Q: The target is a nuclear transport factor 2 family protein from Gammaproteobacteria, with this sequence: MDESHCRHLIEHYLQAYNRFDIDAMLAVLAHNVRFENHSGGQLTMVTEGIDAFGELARQSAPLFREREQRLLELIFKDGVVLASIGWRGVFAQDIPDGPGAGTELALQGHSEFAFEDGRIVRIVDRS

The starting design is an 87-residue minibinder: GKIKELPYRVIVETNVGNINFPIFEDDNGKLYIFSQFFPKPGVTEEEVEKEVKKQAEKVKKLVKEKKGEDADVSIVPYEFINYIFHF

Predicted complex (target, then binder):
Amino acid sequence: MDESHCRHLIEHYLQAYNRFDIDAMLAVLAHNVRFENHSGGQLTMVTEGIDAFGELARQSAPLFREREQRLLELIFKDGVVLASIGWRGVFAQDIPDGPGAGTELALQGHSEFAFEDGRIVRIVDRS
Amino acid sequence: GKIKELPYRVIVETNVGNINFPIFEDDNGKLYIFSQFFPKPGVTEEEVEKEVKKQAEKVKKLVKEKKGEDADVSIVPYEFINYIFHF
């Protein structure tokens, strides 16, 4: 799959994420998509399959009233795409013992995307 | 207001899994200790909750030793911020 097609799939996914459109996010994922989150070099989350991914996506979206994954850079290497991401979110409600509603959180990280049959089959986040 | 992640993290190996404690600071200097982790297979929710709470309290003590006993530090419940990016 060429770079233009990979970029299109990633941009579709991020745009859907930014507008809270879970169904549109899932539309570009393979049924057997694997997601991993790594924080400080530690694996902190794994999902297998589109149903598990979608379940967590629907649980997580209401935490924020604004969110954005801003694409900073794409590097195409060895059949995968490495994306540098600027993430921001604004909390939808007060968090017990935590930040109040309206507090903005900003993070930077990287996402690795792999593709199979014209769909995203693996997402690996590192921050 | 805004919160910003500090440039260091505390990572603790435990019998329930490795727990990563990212720490954020708000505009007033208040610190928030979050927890992220993937529990080992077969660990109950009760075991996880107990161990994460215990380790978070130890991290809070370490933070106060570094910043001073008067530092304003809160522990955020662990269930809140496990997967920020793609969900």
């Amino acid at each position: 799959m060429d770079e233009s097609h990979c970029r299109h799939l990633i941009e579709h996914y991020l745009q859907a994420y930014n507008r809270f459109d879970i169904d549109a996010m899932l539309a570009v994922l393979a049924h057997n998509v694997r997601f991993e989150n790594h924080s400080g070099g530690q694996l902190t989350m794994v999902t297998e399959g589109i149903d598990a991914f979608g379940e967590l996506a629907r649980q997580s979206a209401p935490l924020f009233r604004e969110r954005e994954q801003r694409l900073l850079e794409l590097i195409f290497k060895d059949g995968v795409v490495l994306a540098s991401i600027g993430w921001r979110g604004v909390f939808a409600q007060d968090i017990p013992d935590g930040p109040g509603a309206g507090t903005e959180l900003a993070l930077q990280g990287h996402s690795e995307f792999a593709f199979e049959d014209g769909r995203i089959v693996r997402i690996v986040d590192r921050s | 207001g805004k919160i910003k992640e500090l440039p260091y993290r505390v990572i603790v190996e435990t019998n329930v899994g490795n727990i990563n404690f990212p720490i954020f600071e708000d505009d007033n200097g208040k610190l928030y200790i979050f927890s992220q982790f993937f529990p080992k297979p077969g660990v109950t929710e009760e075991e996880v909750e107990k161990e994460v709470k215990k380790q978070a309290e130890k991290v809070k003590k370490l933070v106060k030793e570094k910043k001073g006993e008067d530092a304003d530090v809160s522990i955020v419940p662990y269930e809140f911020i496990n997967y920020i990016f793609h969900f």

What is the site like?

A: It spans target strands carrying Ser39, Gln42 to Val46 and Thr103 to Leu105, a loop from Ile95 to Pro99, and helical residues such as Leu56. All structures and binding outcomes here are computed, not measured.

Q: What do the binder mutations I3V and Y32T do together?

A: Computed binding goes down sharply. Binder Ile3, in the first strand, rests against target Pro99, Thr103 and Leu105 and pairs its backbone with Glu104. Binder Tyr32, in the fifth strand, covers target Gly98 and Pro99. Both smaller replacements only graze the target, suggesting a loss of nonpolar packing, though their effects cannot be separated.

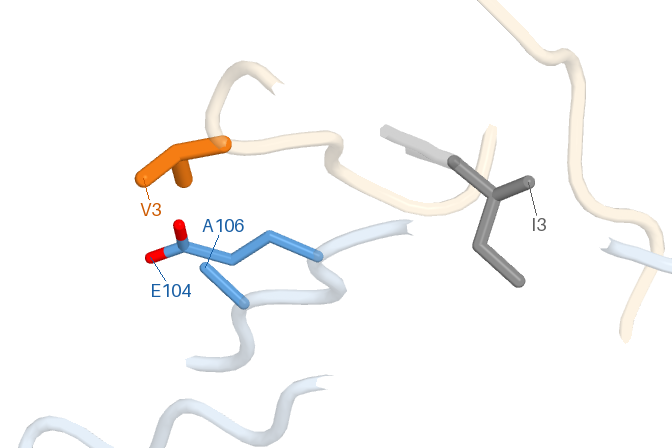
I3V beside target Glu104 and Ala106, with the old side chain gray, the new one orange and target residues blue. The close-ups each come from a single predicted structure, whose polar contacts are dashed; the text follows the consensus of the predictions, so the two can differ.

Q: What about G1Y?

A: This variant is a poorer predicted binder than the start. At the binder's N-terminus, Tyr1 keeps the backbone hydrogen bond to target Glu104 and adds packing against Thr103. However, binder Asn20 loses some contact with target Ser39, which may outweigh that addition.

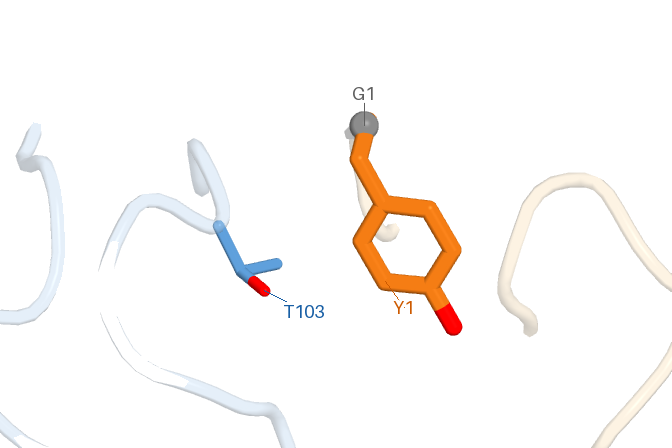
G1Y with target Thr103.

Q: And Y83H with H86K?

A: The pair is predicted to be neutral. In the binder's second helix, His83 still meets target Leu56 but gives up Met45. Loop residue Lys86 loses the histidine's packing against target Phe35 and Asp125. Those contacts appear dispensable in this combination, and the start remains the incumbent.

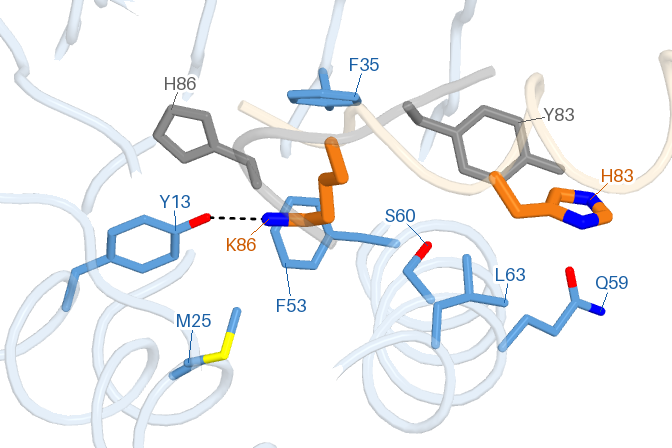
Y83H and H86K among target residues including Phe35, Phe53, Gln59 and Ser60.

Q: How does I3S with F37Y fare?

A: The modelled interaction gets weaker. Binder Ser3 makes no lasting contact, and both it and Gly1 lack the backbone bonds to target Glu104. Binder loop position 37 skims target Thr44 with either ring. The likelier cause is losing isoleucine, whose bulk may hold the N-terminus in place, but this variant does not isolate it.

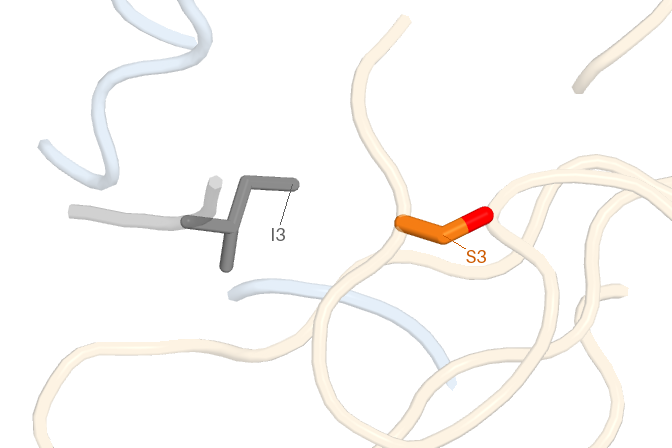
I3S, with the old binder laid onto the new pose and no target residue close enough to draw.

Q: What happens with F38T and F85Y?

A: Computed binding stays about level, so neither is kept. Binder Thr38 trades packing on target Leu43, Thr44 and Val46 for hydrogen bonds to the backbone of the first two. In another binder loop, Tyr85 loses the phenylalanine's contact with target Leu107. The new polar contacts, including others at the binder's C-terminus, may offset the lost packing.

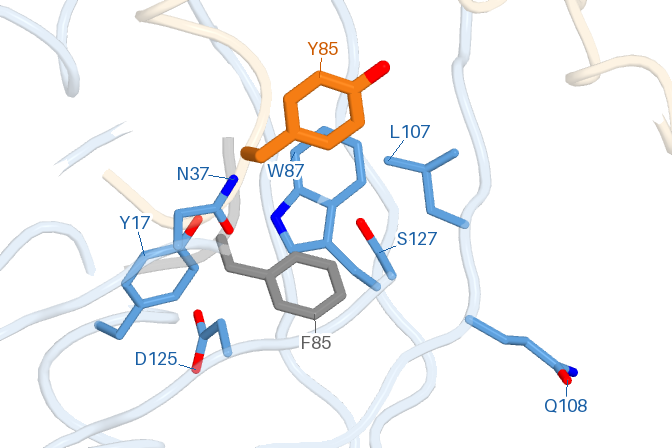
F85Y among target residues including Asn37, Leu107 and Ser127.

Q: What does F24E do?

A: It is predicted to be strongly deleterious. Binder Phe24, in the fourth strand, lies against target Leu105 and Leu107. Glutamate still reaches both, but the pose shifts and binder Gly1 and Ile3 lose contacts. A charged carboxylate probably suits this leucine patch poorly, since it sheds water without finding a polar partner.

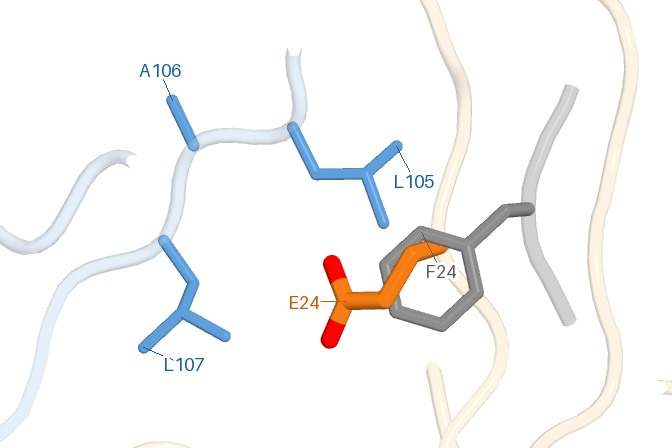
F24E with target Leu105, Ala106 and Leu107.

Q: And F37E?

A: The modelled interaction is essentially unchanged, and the start stays the incumbent. Either side chain only brushes target Thr44, which may be why a charge is tolerated here. Binder Ile11 and Asn18 let go of target Gln42 while binder Asn20 picks up target Gly40, at no evident net cost.

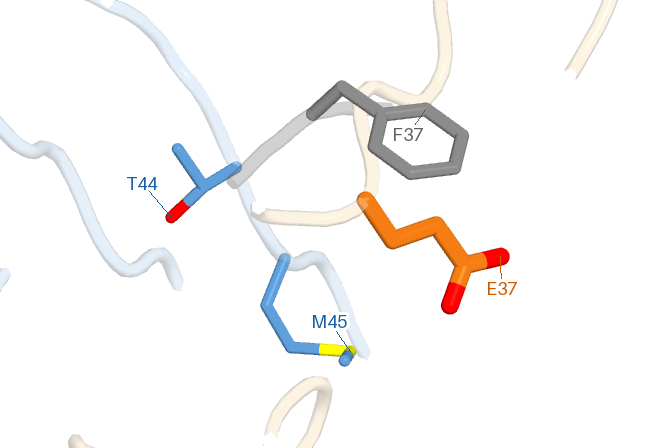
F37E near target Thr44 and Met45.

Q: How about F38Y?

A: Computed binding goes up, and this variant becomes the incumbent. Binder Tyr38 keeps the packing on target Leu43, Thr44 and Val46, extends it to Met45 and forms a backbone-to-backbone hydrogen bond with Leu43. Although binder Tyr83 loses target Met45, a ring with a polar tip seems to seat this loop better along the strand.

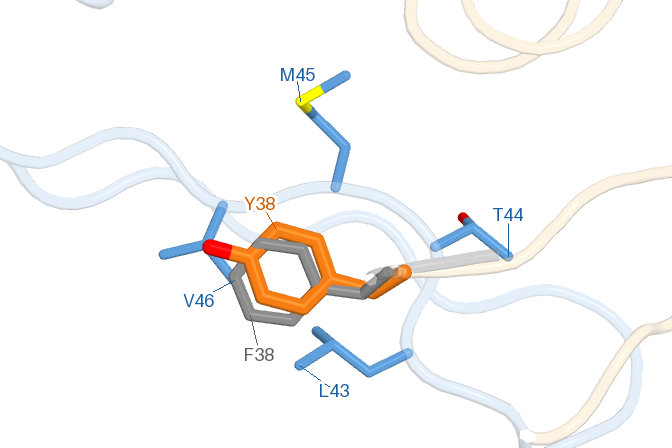
F38Y alongside target Leu43, Thr44, Met45 and Val46.

Q: On that background, what do G1Y and K2R do?

A: They make a poorer predicted binder. Binder Tyr1 retains the backbone bond to target Glu104, but Arg2 sits more loosely against that glutamate than lysine does. Since G1Y is also unfavorable alone, tyrosine is the likelier cause.

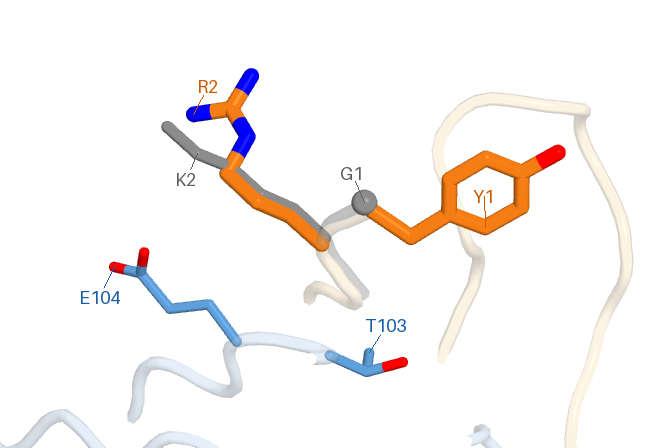
G1Y and K2R beside target Thr103 and Glu104.

Q: What about R9L with N18H?

A: Computed binding falls steeply, and no reliable pose emerges. In the incumbent, binder loop residue Arg9 hydrogen-bonds to target Ser39 and leans on Gly40, while Asn18, in the binder's third strand, hydrogen-bonds to target Gln42. Leucine's side chain cannot form such bonds, and histidine has a different geometry from asparagine. Disruption of this polar patch is plausible, but the new contacts cannot be read.

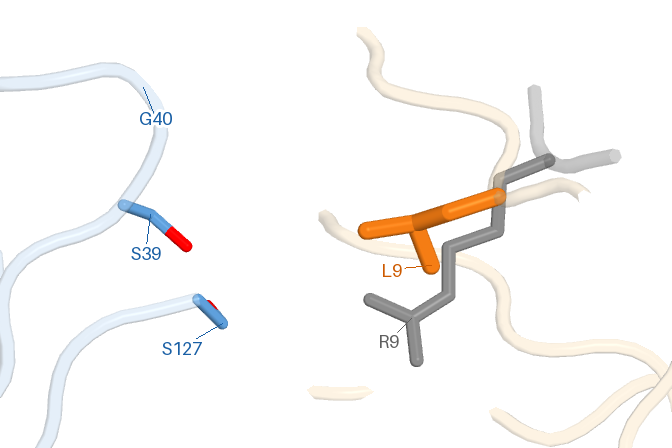
R9L with target Ser39, Gly40 and Ser127.

Q: And F37V with N82R?

A: The pair is predicted to be beneficial, and both carry forward. Local contacts do not explain it: binder position 37 still skims target Thr44, and position 82, in the binder's second helix, hardly meets target Met45 before or after. Binder Val76 and Ile81 gain packing on target Gly98 and Ile95 respectively, so the effect may be indirect.

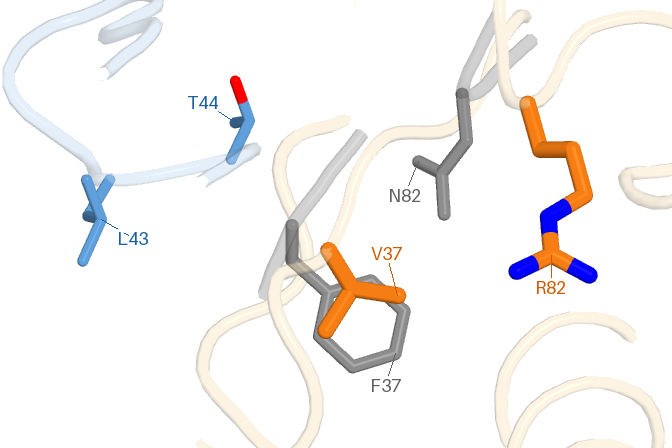
F37V and N82R with target Leu43 and Thr44.

Q: What comes of N18H with Y83Q?

A: The modelled interaction weakens. Binder His18 touches target Gln42 but lacks the asparagine's hydrogen bond. Binder Gln83 only grazes target Leu56, Gln59 and Ser60, where the broad tyrosine ring packs. Either loss could be responsible.

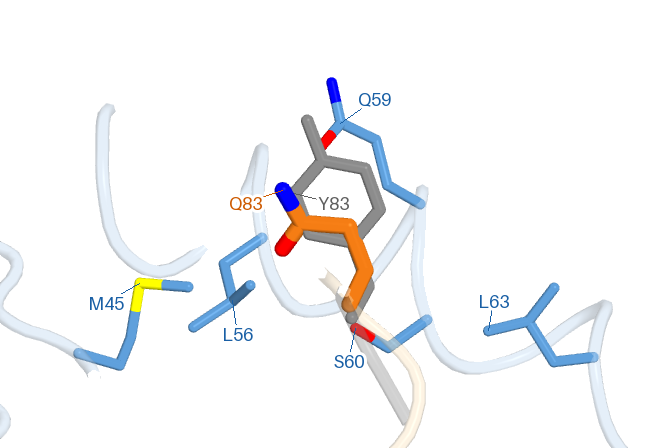
Y83Q with target Met45, Leu56, Gln59, Ser60 and Leu63.

Q: How do K67Y and I81S fare?

A: This variant is a better predicted binder and takes over as incumbent. Position 67, in the binder's first helix, has no stable target contact with either residue. In the second helix, Ser81 gives up the isoleucine's contact with target Ile95, and binder Phe80 packs there instead. Binder Arg9 and Asn20 also gain hydrogen bonds to the backbone of target Ser39. This rearrangement may explain the gain, but neither mutation can be credited alone.

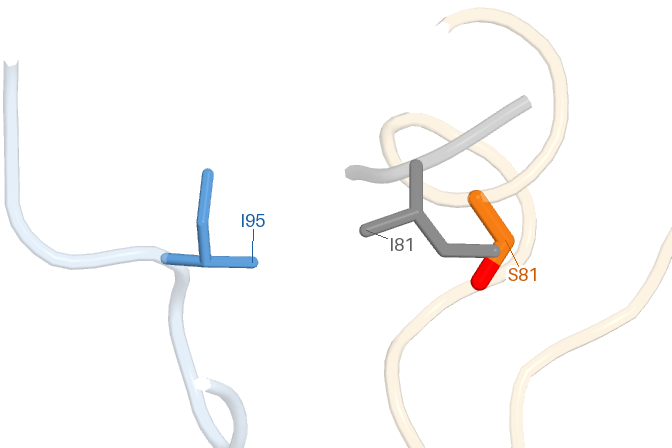
I81S with target Ile95.

Q: What does the reversion R82N do?

A: Computed binding goes down, so arginine stays. Both residues make only glancing contact with target Met45, yet this single change shows that binder Arg82 contributes on this background. Without it, binder Arg9 loses its bond to the backbone of target Ser39, and binder Tyr83 swaps a hydrogen bond with target Ser60 for one with Gln59. Its influence is probably indirect.

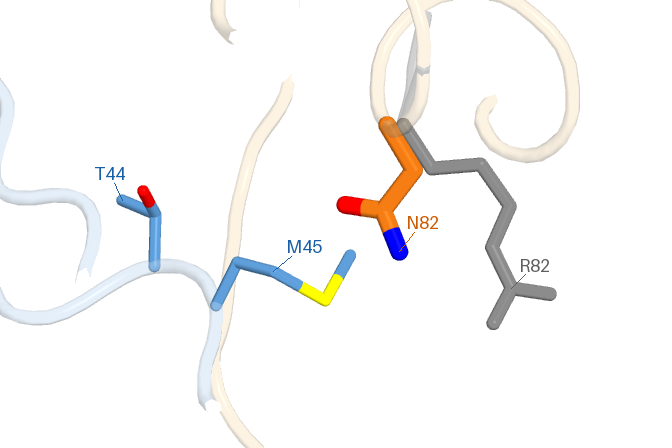
R82N near target Thr44 and Met45.

Q: And R9Y?

A: It is predicted to be deleterious. Binder Tyr9 lies against target Ser39 and Gly40 but loses the arginine's hydrogen bonds to that serine's side chain and backbone. As with the leucine variant, this suggests that the spot favors a long, flexible hydrogen-bond donor.

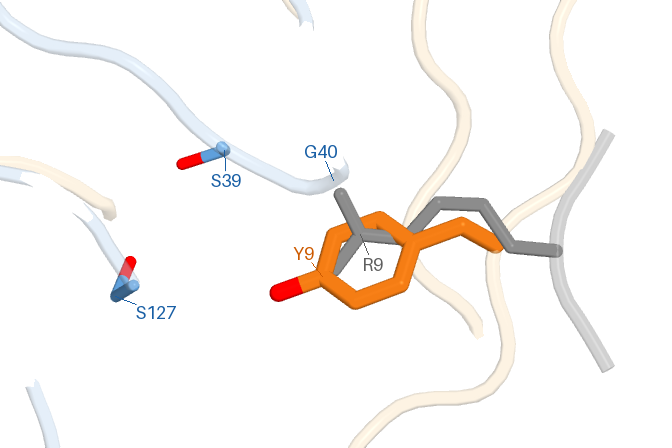
R9Y with target Ser39, Gly40 and Ser127.

Q: What about K2R alone?

A: Computed binding holds steady, and the incumbent stands. Binder Arg2 loosens the lysine's packing on target Glu104 while keeping the positive charge. That tolerance supports G1Y as the liability in the earlier pair.

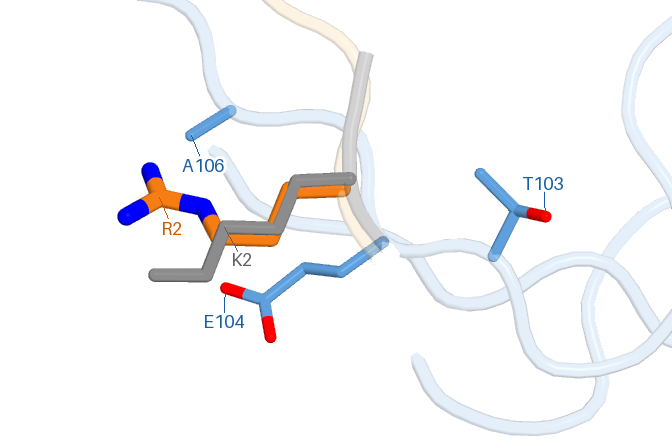
K2R with target Thr103, Glu104 and Ala106.

Q: Which design is best overall?

A: The variant carrying F37V, F38Y, K67Y, I81S and N82R is a far better predicted binder than the start, with a confidently modelled interface. Its sequence is: GKIKELPYRVIVETNVGNINFPIFEDDNGKLYIFSQVYPKPGVTEEEVEKEVKKQAEKVKKLVKEKYGEDADVSIVPYEFSRYIFHF

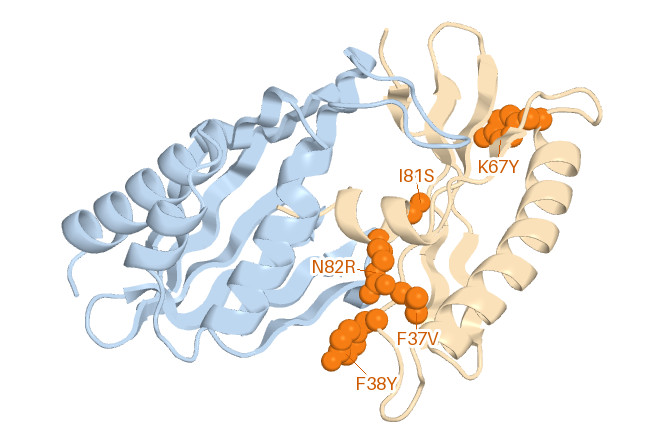
The whole final complex, with the target pale blue, the binder pale orange and side chains that differ from the start as orange spheres.

Q: So what does this target want from a binder?

A: The predictions favor substantial nonpolar or aromatic side chains over target Pro99, Leu105 and Leu107, supplied by binder Ile3, Phe24 and Tyr32, with the most direct evidence for Phe24. Around target Ser39 and Gln42 they favor hydrogen bonding from binder Arg9 and probably Asn18. Tyrosine is the preferred residue tried at binder position 38, along target Leu43 to Val46, and a ring at binder position 83 may help cover target Leu56.

With little direct contact, binder Arg82 and the Tyr67 and Ser81 pair are also favored, while binder positions 2 and 37 tolerate some change. The things to avoid in the binder are tyrosine at position 1, a negative charge at 24, loss of arginine at 9 and, probably, a smaller side chain at 3.